The binder in this run covers a mostly helical face of a DC-UbP/UBTD2 N-terminal domain-containing protein from green plants, where acidic side chains lie among small and hydrophobic ones, with loops at the edges.

Target sequence: MGCIGSSQSKGEVNIKKVQKPKPWKHPQSITMSELRRMREEFWDTAPHYGGQKEIWDALKAASESDISLTQAIVDSAGIIVANADMTICYDERGARYELPKYVLSEPTNLIRDS

Starting antibody Fv: VH: QVQLQQSGPELVRPGASVKMSCKASGYTFTGRFMHWVKQRPGQALEWIGMINIKSGSTTLNQKFRGKATLNVDKSSNTAYMQLSSLTSEDSAVYYCARLLFGKDYWGQGTTLTVSS VL: DIQMTQSPASLSASVGETVTITCRASENIRSLLTWYQQKQGKSPQLLVYNADSLAEGVPSRFSGSGSGTQFSLKINSLQPEDFGGYFCQHLGKNSLTFGGGTKLEVK

Folding the sequences together gives this model.
């Protein structure tokens, strides 16, 4: 029923909804402590290679949030999600932000050390 | 650089409707939300709702359902809010805002006075 | 949904003093807490986003802190231009919520 008279819906609904990455394995099994360190290193270093501080801050906040809050953050910040799993994003100025899977989700072979 | 210019003050009678505008300049008006906020004199801000300026989808605070209607005209980079069935409780300053996670743009406000 | 309780509602201080304003969220909002300044008759101006990140152009005497449910805005060495209104704000998935505000007045 909502499709009647909605010939303009294609032009209005080209925004990808965010989702988690598909299940994945890290090349080596890593511990939760190692994963936290890898994530911290990524967020500390990635902004040095370009982009806007505010966008990096938003992406980090989104990566720590559940899916619905993640969607609200990216939509509010004007982040363009090129891959639905957020591995490739852009800002309104066209800068590209690449996020490795390990900052977005846990690998299936994660070793829990606590 | 980026500016939100709101329409001028309105003086209206109870029971009427009013439509106010918020025109964006400085870059394109796509791919982000426009928020609307109410502030009565001396009181806290109240969120009315938001419109996704790309899709036209709206989310309203439940308090304002049936009161506020949000629209956007992409060709003119202008967002609109209509308030219906006005009462003295609707007398306030109304702001439009773009809240971009660390960068905000606020309109100057539109003063609405509902008087008999 | 989420309630923001801001305190104090009003605060008197002298130039050069340090003041702290707090917000409490009714549930865990991680770091998604924003602070605004609002002068009488003017639009709000962004001070701090993501709990502790200063917005562009905001003097370093402003600082935000907190996570979870408790958040603070601290203003060191108050300047004459710092007197006015302050409020917190949280972005939720389907809503924005504002704190009740704090009026900072010169003593």
């Amino acid at each position: 029923m909502g499709c009647i008279g909605s010939s303009q819906s294609k032009g209005e609904v080209n925004i990808k909804k965010v989702q988690k990455p598909k299940p994945w394995k890290h090349p080596q099994s890593i511990t939760m402590s190692e994963l936290r360190r890898m994530r911290e290193e990524f967020w500390d270093t990635a902004p040095h290679y370009g982009g806007q501080k505010e966008i990096w801050d938003a992406l980090k906040a989104a990566s720590e949030s559940d899916i619905s809050l993640t969607q609200a953050i990216v939509d509010s910040a004007g982040i363009i999600v090129a891959n639905a799993d957020m591995t490739i994003c852009y800002d309104e100025r066209g800068a590209r932000y690449e996020l490795p899977k390990y900052v977005l989700s846990e690998p299936t072979n994660l070793i829990r050390d606590s | 650089q980026v500016q939100l210019q709101q329409s001028g003050p309105e003086l209206v009678r109870p029971g009427a409707s009013v439509k106010m505008s918020c025109k964006a300049s400085g870059y394109t008006f796509t791919g982000r939300f426009m928020h609307w906020v109410k502030q009565r004199p001396g009181q806290a801000l109240e969120w009315i709702g938001m419109i996704n300026i790309k899709s036209g989808s709206t989310t309203l605070n439940q308090k304002f359902r049936g009161k506020a209607t949000l629209n956007v005209d992409k060709s003119s980079n202008t967002a609109y809010m209509q308030l219906s069935s006005l009462t003295s409780e609707d007398s306030a300053v109304y702001y439009c805002a773009r809240l971009l996670f660390g960068k905000d743009y606020w309109g100057q406000g539109t003063t609405l006075t509902v008087s008999s | 949904d989420i309630q923001m309780t801001q305190s104090p509602a009003s605060l008197s201080a002298s130039v050069g003093e340090t003041v702290t304003i707090t917000c409490r969220a009714s549930e865990n909002i991680r770091s998604l807490l924003t602070w605004y300044q609002q002068k009488q008759g003017k639009s709000p101006q962004l001070l701090v986003y993501n709990a502790d990140s200063l917005a562009e152009g905001v003097p370093s005497r402003f600082s935000g802190s907190g996570s979870g449910t408790q958040f603070s805005l601290k203003i060191n060495s108050l300047q004459p231009e710092d007197f006015g209104g302050y409020f917190c704000q949280h972005l939720g998935k389907n809503s924005l919520t504002f704190g009740g505000g704090t009026k900072l007045e010169v003593k």

Every structure and every judgment of binding here is computed, and none is measured. Binder residues are marked HC or LC, for heavy or light chain, and numbered sequentially along each chain; unmarked residues belong to the target.

Trial 1 makes HC F29Y and HC F33M in CDR-H1. The starting design has no reliable placement on the target, so neither phenylalanine has known contacts. The pair is expected to enhance affinity and becomes the working design. The Fv now docks, with HC Y29 against E92 and R93 and HC M33 against D75. A polar hydroxyl and a more flexible side chain may suit these charged surroundings, though the credit cannot be divided.

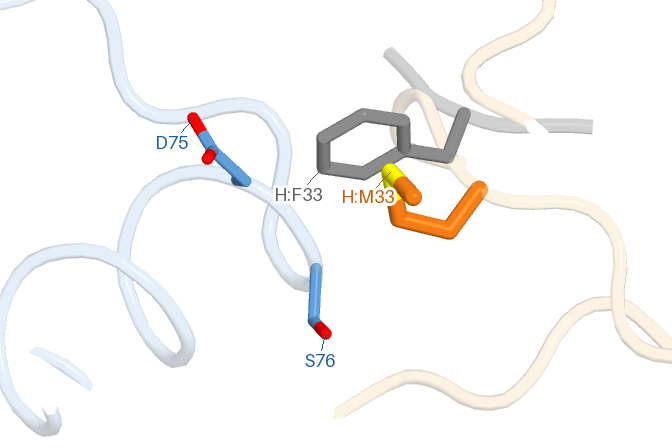
HC F33M near D75 and S76, with the old side chain gray, the new one orange and target residues blue. Only one of the repeated predictions is pictured each time, with dashes for its possible hydrogen bonds; the discussion ignores those that don't recur across predictions.

Trial 2 tries HC G102K in CDR-H3, where the glycine just grazes E54. The variant scores far below the working design and has no dependable pose. Despite the nearby acid, the loop may need glycine's small size or backbone freedom.

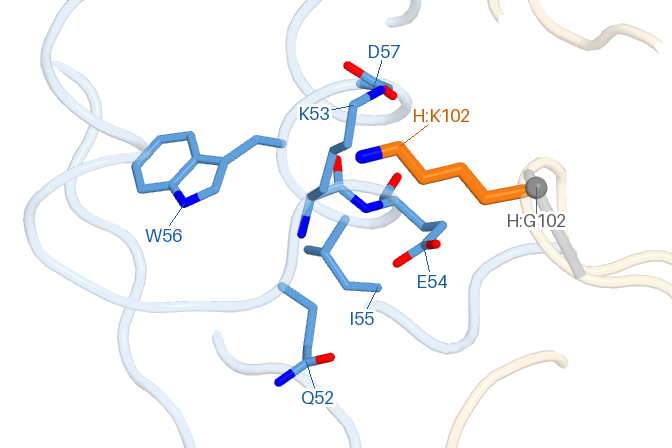
HC G102K laid onto the earlier pose, near K53, E54 and D57.

Trial 3 combines HC L99F, at a CDR-H3 leucine that brushes S76, with LC L32I, at a CDR-L1 leucine resting on L69 and I73. By the model, this design is much less likely to bind. It no longer docks convincingly. Both mutations stay hydrophobic, so shape is the probable trouble, whether the larger ring or isoleucine's branch near the backbone.

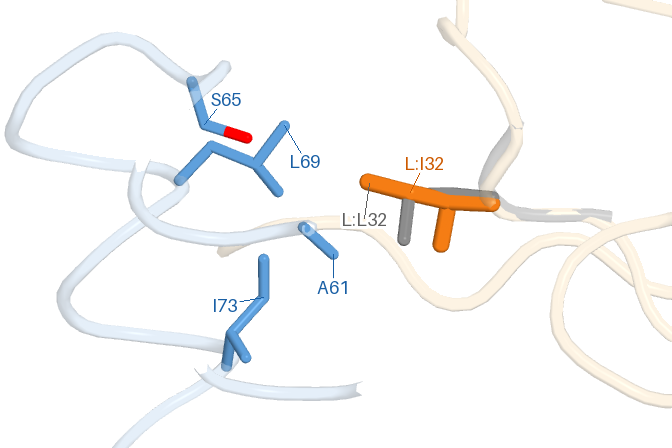
LC L32I laid onto the earlier pose, beside L69 and I73.

Trial 4 makes HC R32I. This CDR-H1 arginine lies against I15 and G78, hydrogen-bonds to the backbone of V74 and I79, and holds D75 through both a salt bridge and a backbone-to-backbone hydrogen bond. The mutation is expected to reduce affinity, and the placement becomes uncertain. Isoleucine has neither the charge nor the side-chain donors for that network, which likely explains the loss.

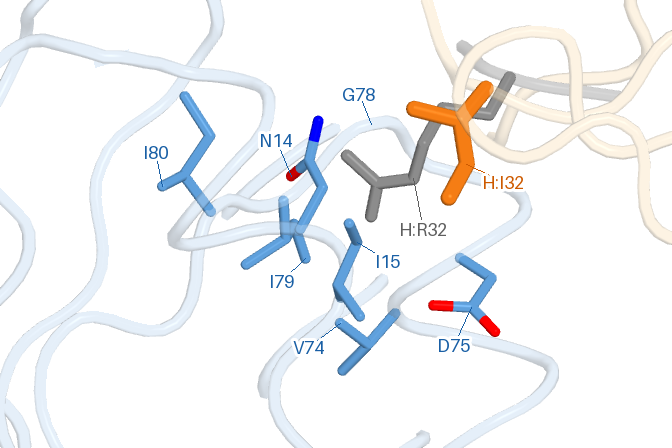
HC R32I among I15, V74, D75, G78 and I79.

Trial 5 pairs HC G31L with LC Y49E. The CDR-H1 glycine makes a backbone hydrogen bond to E92, while the framework tyrosine hydrogen-bonds to K53 and D57 and leans on D57. Together they score far below the working design, with no settled pose. Leucine could crowd the loop, and glutamate would trade the ring for a negative charge beside D57.

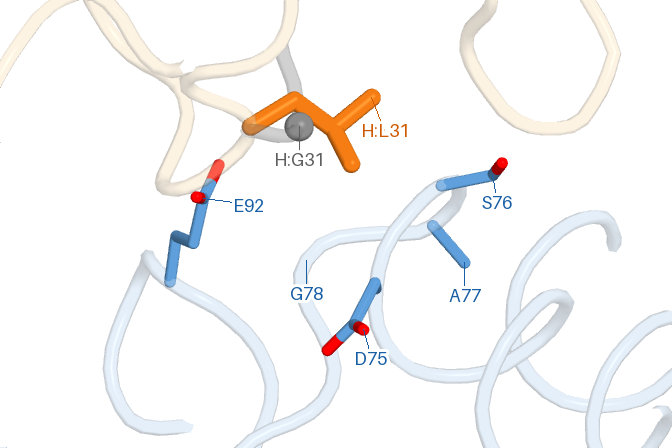
HC G31L laid onto the earlier pose, near G78 and E92.

In trial 6, HC F101Q accompanies HC G102K. The phenylalanine covers D57, A58, A61 and I73, next to the glycine that skims E54. Affinity is expected to fall sharply, and no clear docking remains. Glutamine seems a poor match for this largely nonpolar patch, but HC G102K is already damaging alone, so the glutamine's own effect is unknown.

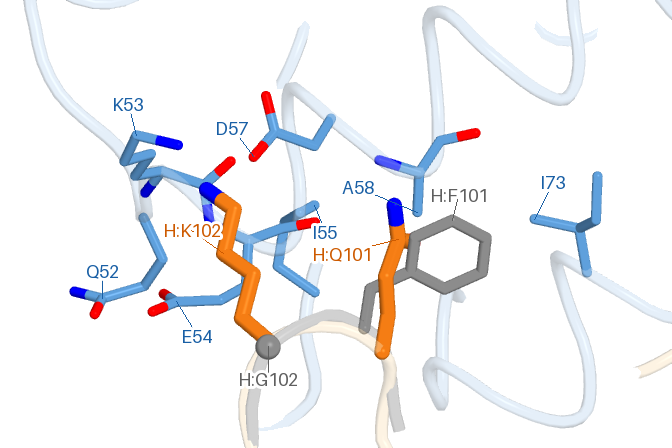
HC F101Q and HC G102K laid onto the earlier pose, near E54, D57, A58 and I73.

Trial 7 changes only the tyrosine that engages K53 and D57, with LC Y49Q. The model makes this variant far less likely to bind and cannot place it reliably. Glutamine can still form hydrogen bonds, so the ring's packing and its rigid positioning of the hydroxyl probably matter.

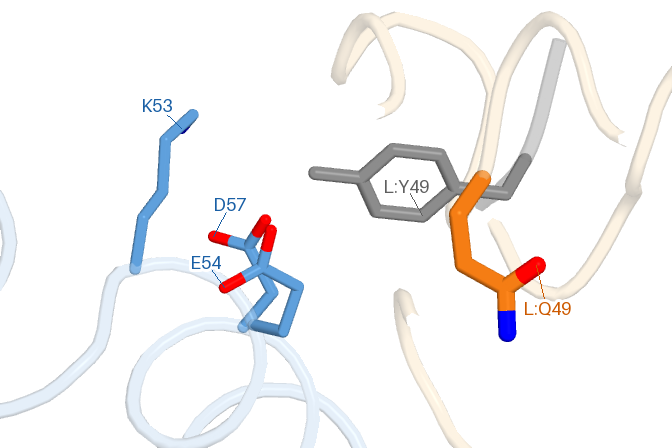
LC Y49Q beside K53, E54 and D57.

Trial 8 introduces HC K103R in CDR-H3, where the lysine makes only glancing contact with E54. It scores above the working design and is carried forward. The arginine forms a salt bridge with E54, plausibly helped by its longer reach and broad guanidinium group. That appears to outweigh the nearby positive charge of R93.

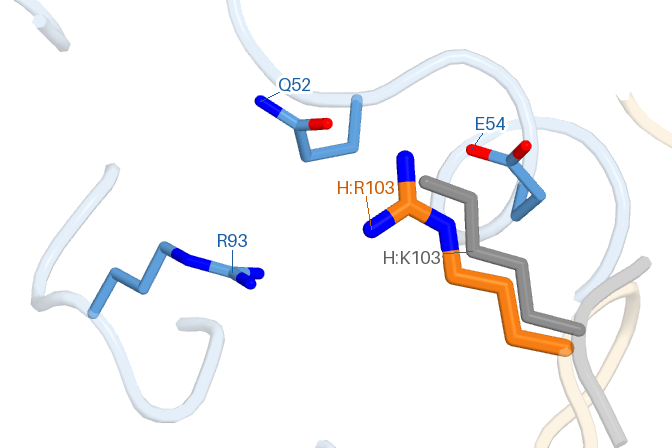
HC K103R with Q52, E54 and R93.

Trial 9 joins HC D104N, at a CDR-H3 position with no persistent target contact, to LC K93G, at a CDR-L3 lysine lying against S68 and L69. The pair is expected to enhance affinity and enters the working design. HC N104 still makes no lasting contact, and LC G93 only skims S68, L69 and A72. Elsewhere, HC K54 gains packing against I15, as does HC F101 against I73. Shedding a long side chain may let the Fv settle, or removing a negative charge may suit this acidic face; the trial cannot separate the two.

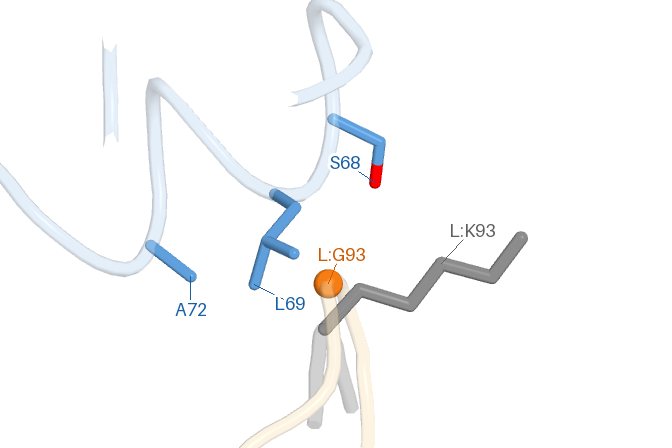
LC K93G beside S68, L69 and A72.

Trial 10 tests HC R103W and LC G93Q, replacing the arginine paired with E54 and the glycine lying lightly over S68, L69 and A72. The result scores far below the working design and lacks a trustworthy pose. Tryptophan cannot make the salt bridge, though the glutamine may also contribute.

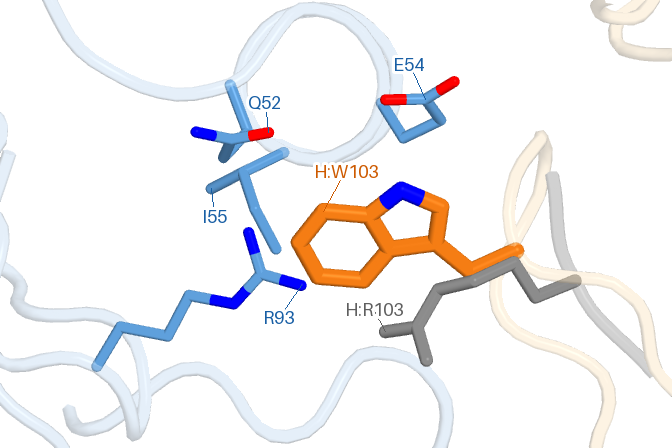
HC R103W near Q52, E54 and R93.

Trial 11 makes HC F101I and LC G93I. The phenylalanine now spans E54, D57, A58, A61 and I73, whereas the glycine's contacts are slight. A large reduction in affinity is expected, and the docking is unresolved. Isoleucine may cover the patch less well than a flat ring, or may constrain CDR-L3.

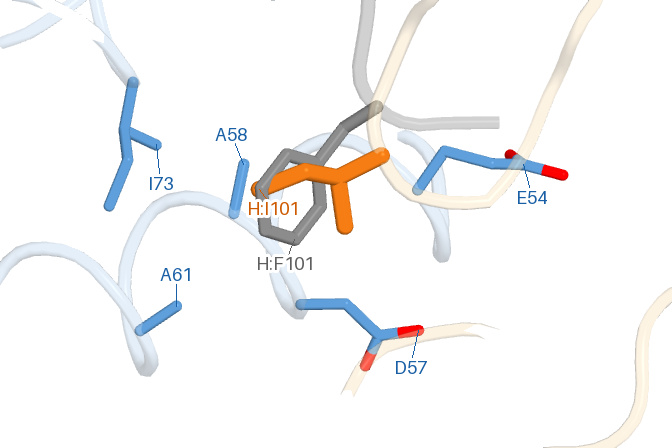
HC F101I against E54, D57, A58, A61 and I73.

Trial 12 couples HC L99I with LC G93L, at positions that lightly touch S76 and the S68–L69–A72 patch, respectively. This design is much less likely to bind, by the model, and finds no firm placement. Such faint contacts do not explain the loss; altered loop shape is one possibility.

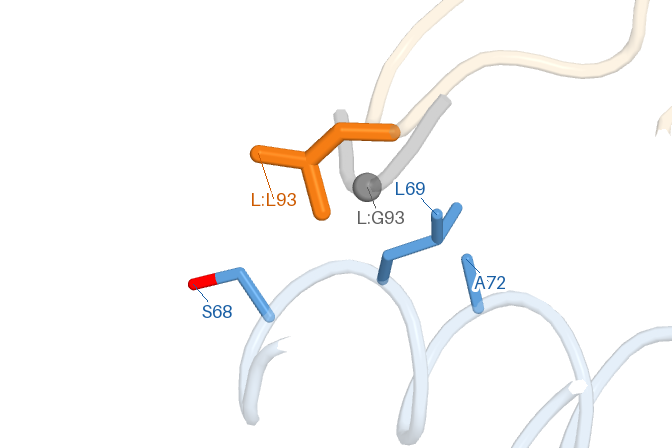
LC G93L beside S68, L69 and A72.

Trial 13 brings together LC Y49D, at the tyrosine bonded to K53 and D57, and LC G93S, at the glycine by L69. It scores well below the working design, again without a dependable pose. Aspartate lacks the ring, like the other replacements at LC Y49, and could repel D57. That may suffice, leaving the serine's effect open.

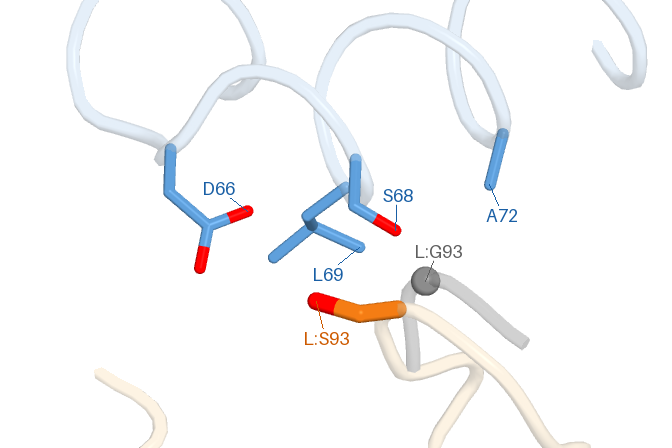
LC G93S laid onto the earlier pose, near S68, L69 and A72.

Trial 14 makes HC Y29A and HC G31A, where the tyrosine rests on E92 and R93 and the glycine's backbone bonds to E92. The pair is expected to reduce affinity greatly. The Fv still docks, but HC A29 has no lasting contact and HC A31 only brushes G78. HC T30 also loses its backbone hydrogen bond to E92, and HC R32 its packing on D75 and G78, while HC L100 gains contact with A77. CDR-H1 seems to shift as a unit, through the missing ring, the added methyl or both.

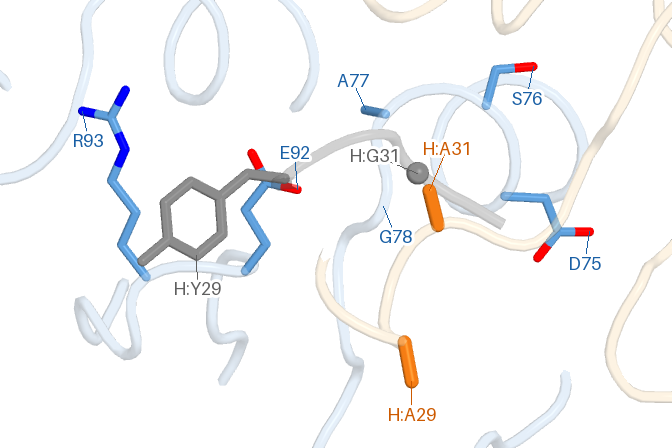
HC Y29A and HC G31A near D75, G78, E92 and R93.

Trial 15 combines LC L32Q, at the leucine lying on L69, with LC G92E, at a CDR-L3 glycine grazing L69 and A72. The variant scores far below the working design and cannot be placed with confidence. Both mutations bring polar groups to a hydrophobic spot, where burying them is probably costly.

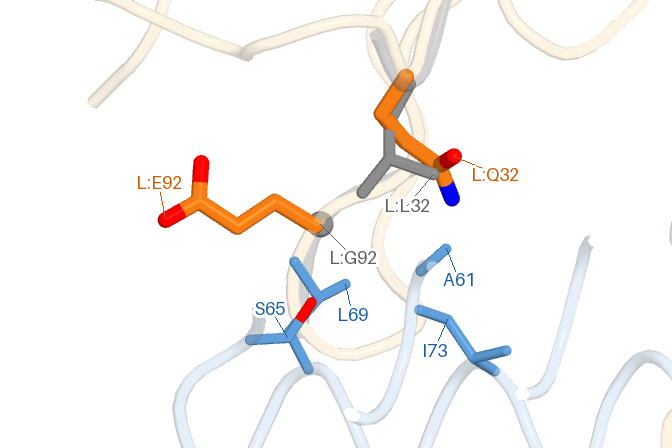
LC L32Q and LC G92E laid onto the earlier pose, near A61, S65, L69 and I73.

The best design is the one from trial 9, carrying HC F29Y, HC F33M, HC K103R, HC D104N and LC K93G. It scores far above the start and has a confidently predicted interface.

Final sequence: VH: QVQLQQSGPELVRPGASVKMSCKASGYTYTGRMMHWVKQRPGQALEWIGMINIKSGSTTLNQKFRGKATLNVDKSSNTAYMQLSSLTSEDSAVYYCARLLFGRNYWGQGTTLTVSS VL: DIQMTQSPASLSASVGETVTITCRASENIRSLLTWYQQKQGKSPQLLVYNADSLAEGVPSRFSGSGSGTQFSLKINSLQPEDFGGYFCQHLGGNSLTFGGGTKLEVK

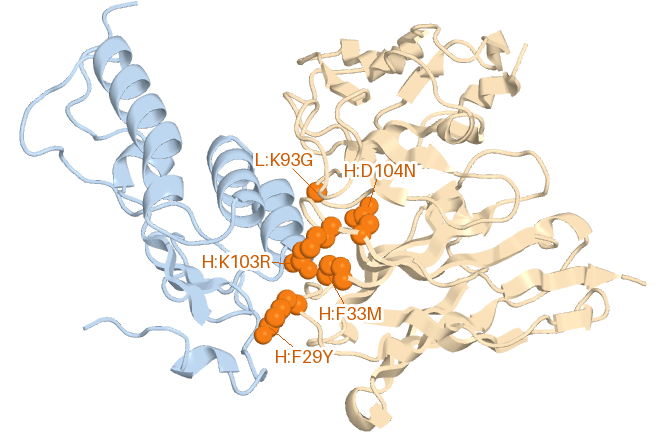
The final complex, with the target pale blue, the binder pale orange and side chains that differ from the start as orange spheres.

On this target, the predictions favor arginine at HC 32, gripping D75 and the adjacent backbone, and at HC 103, pairing with E54. They favor tyrosine at LC 49 for K53 and D57, and glycine at HC 102. Single mutations support each of these choices.

With less certainty, since these positions change only in pairs, they favor HC Y29 and HC G31 at the E92 loop, HC M33 against D75, the HC F101 ring over A58, A61 and I73, and LC L32 against L69. LC R30 at E64 and LC L91 at A72 add contacts that remain untested. The modelled results argue against removing the arginines or interface rings, bringing acids near D57 or L69, and enlarging the interface glycines. That includes LC G93, although it is never changed alone and an earlier design docks with lysine there.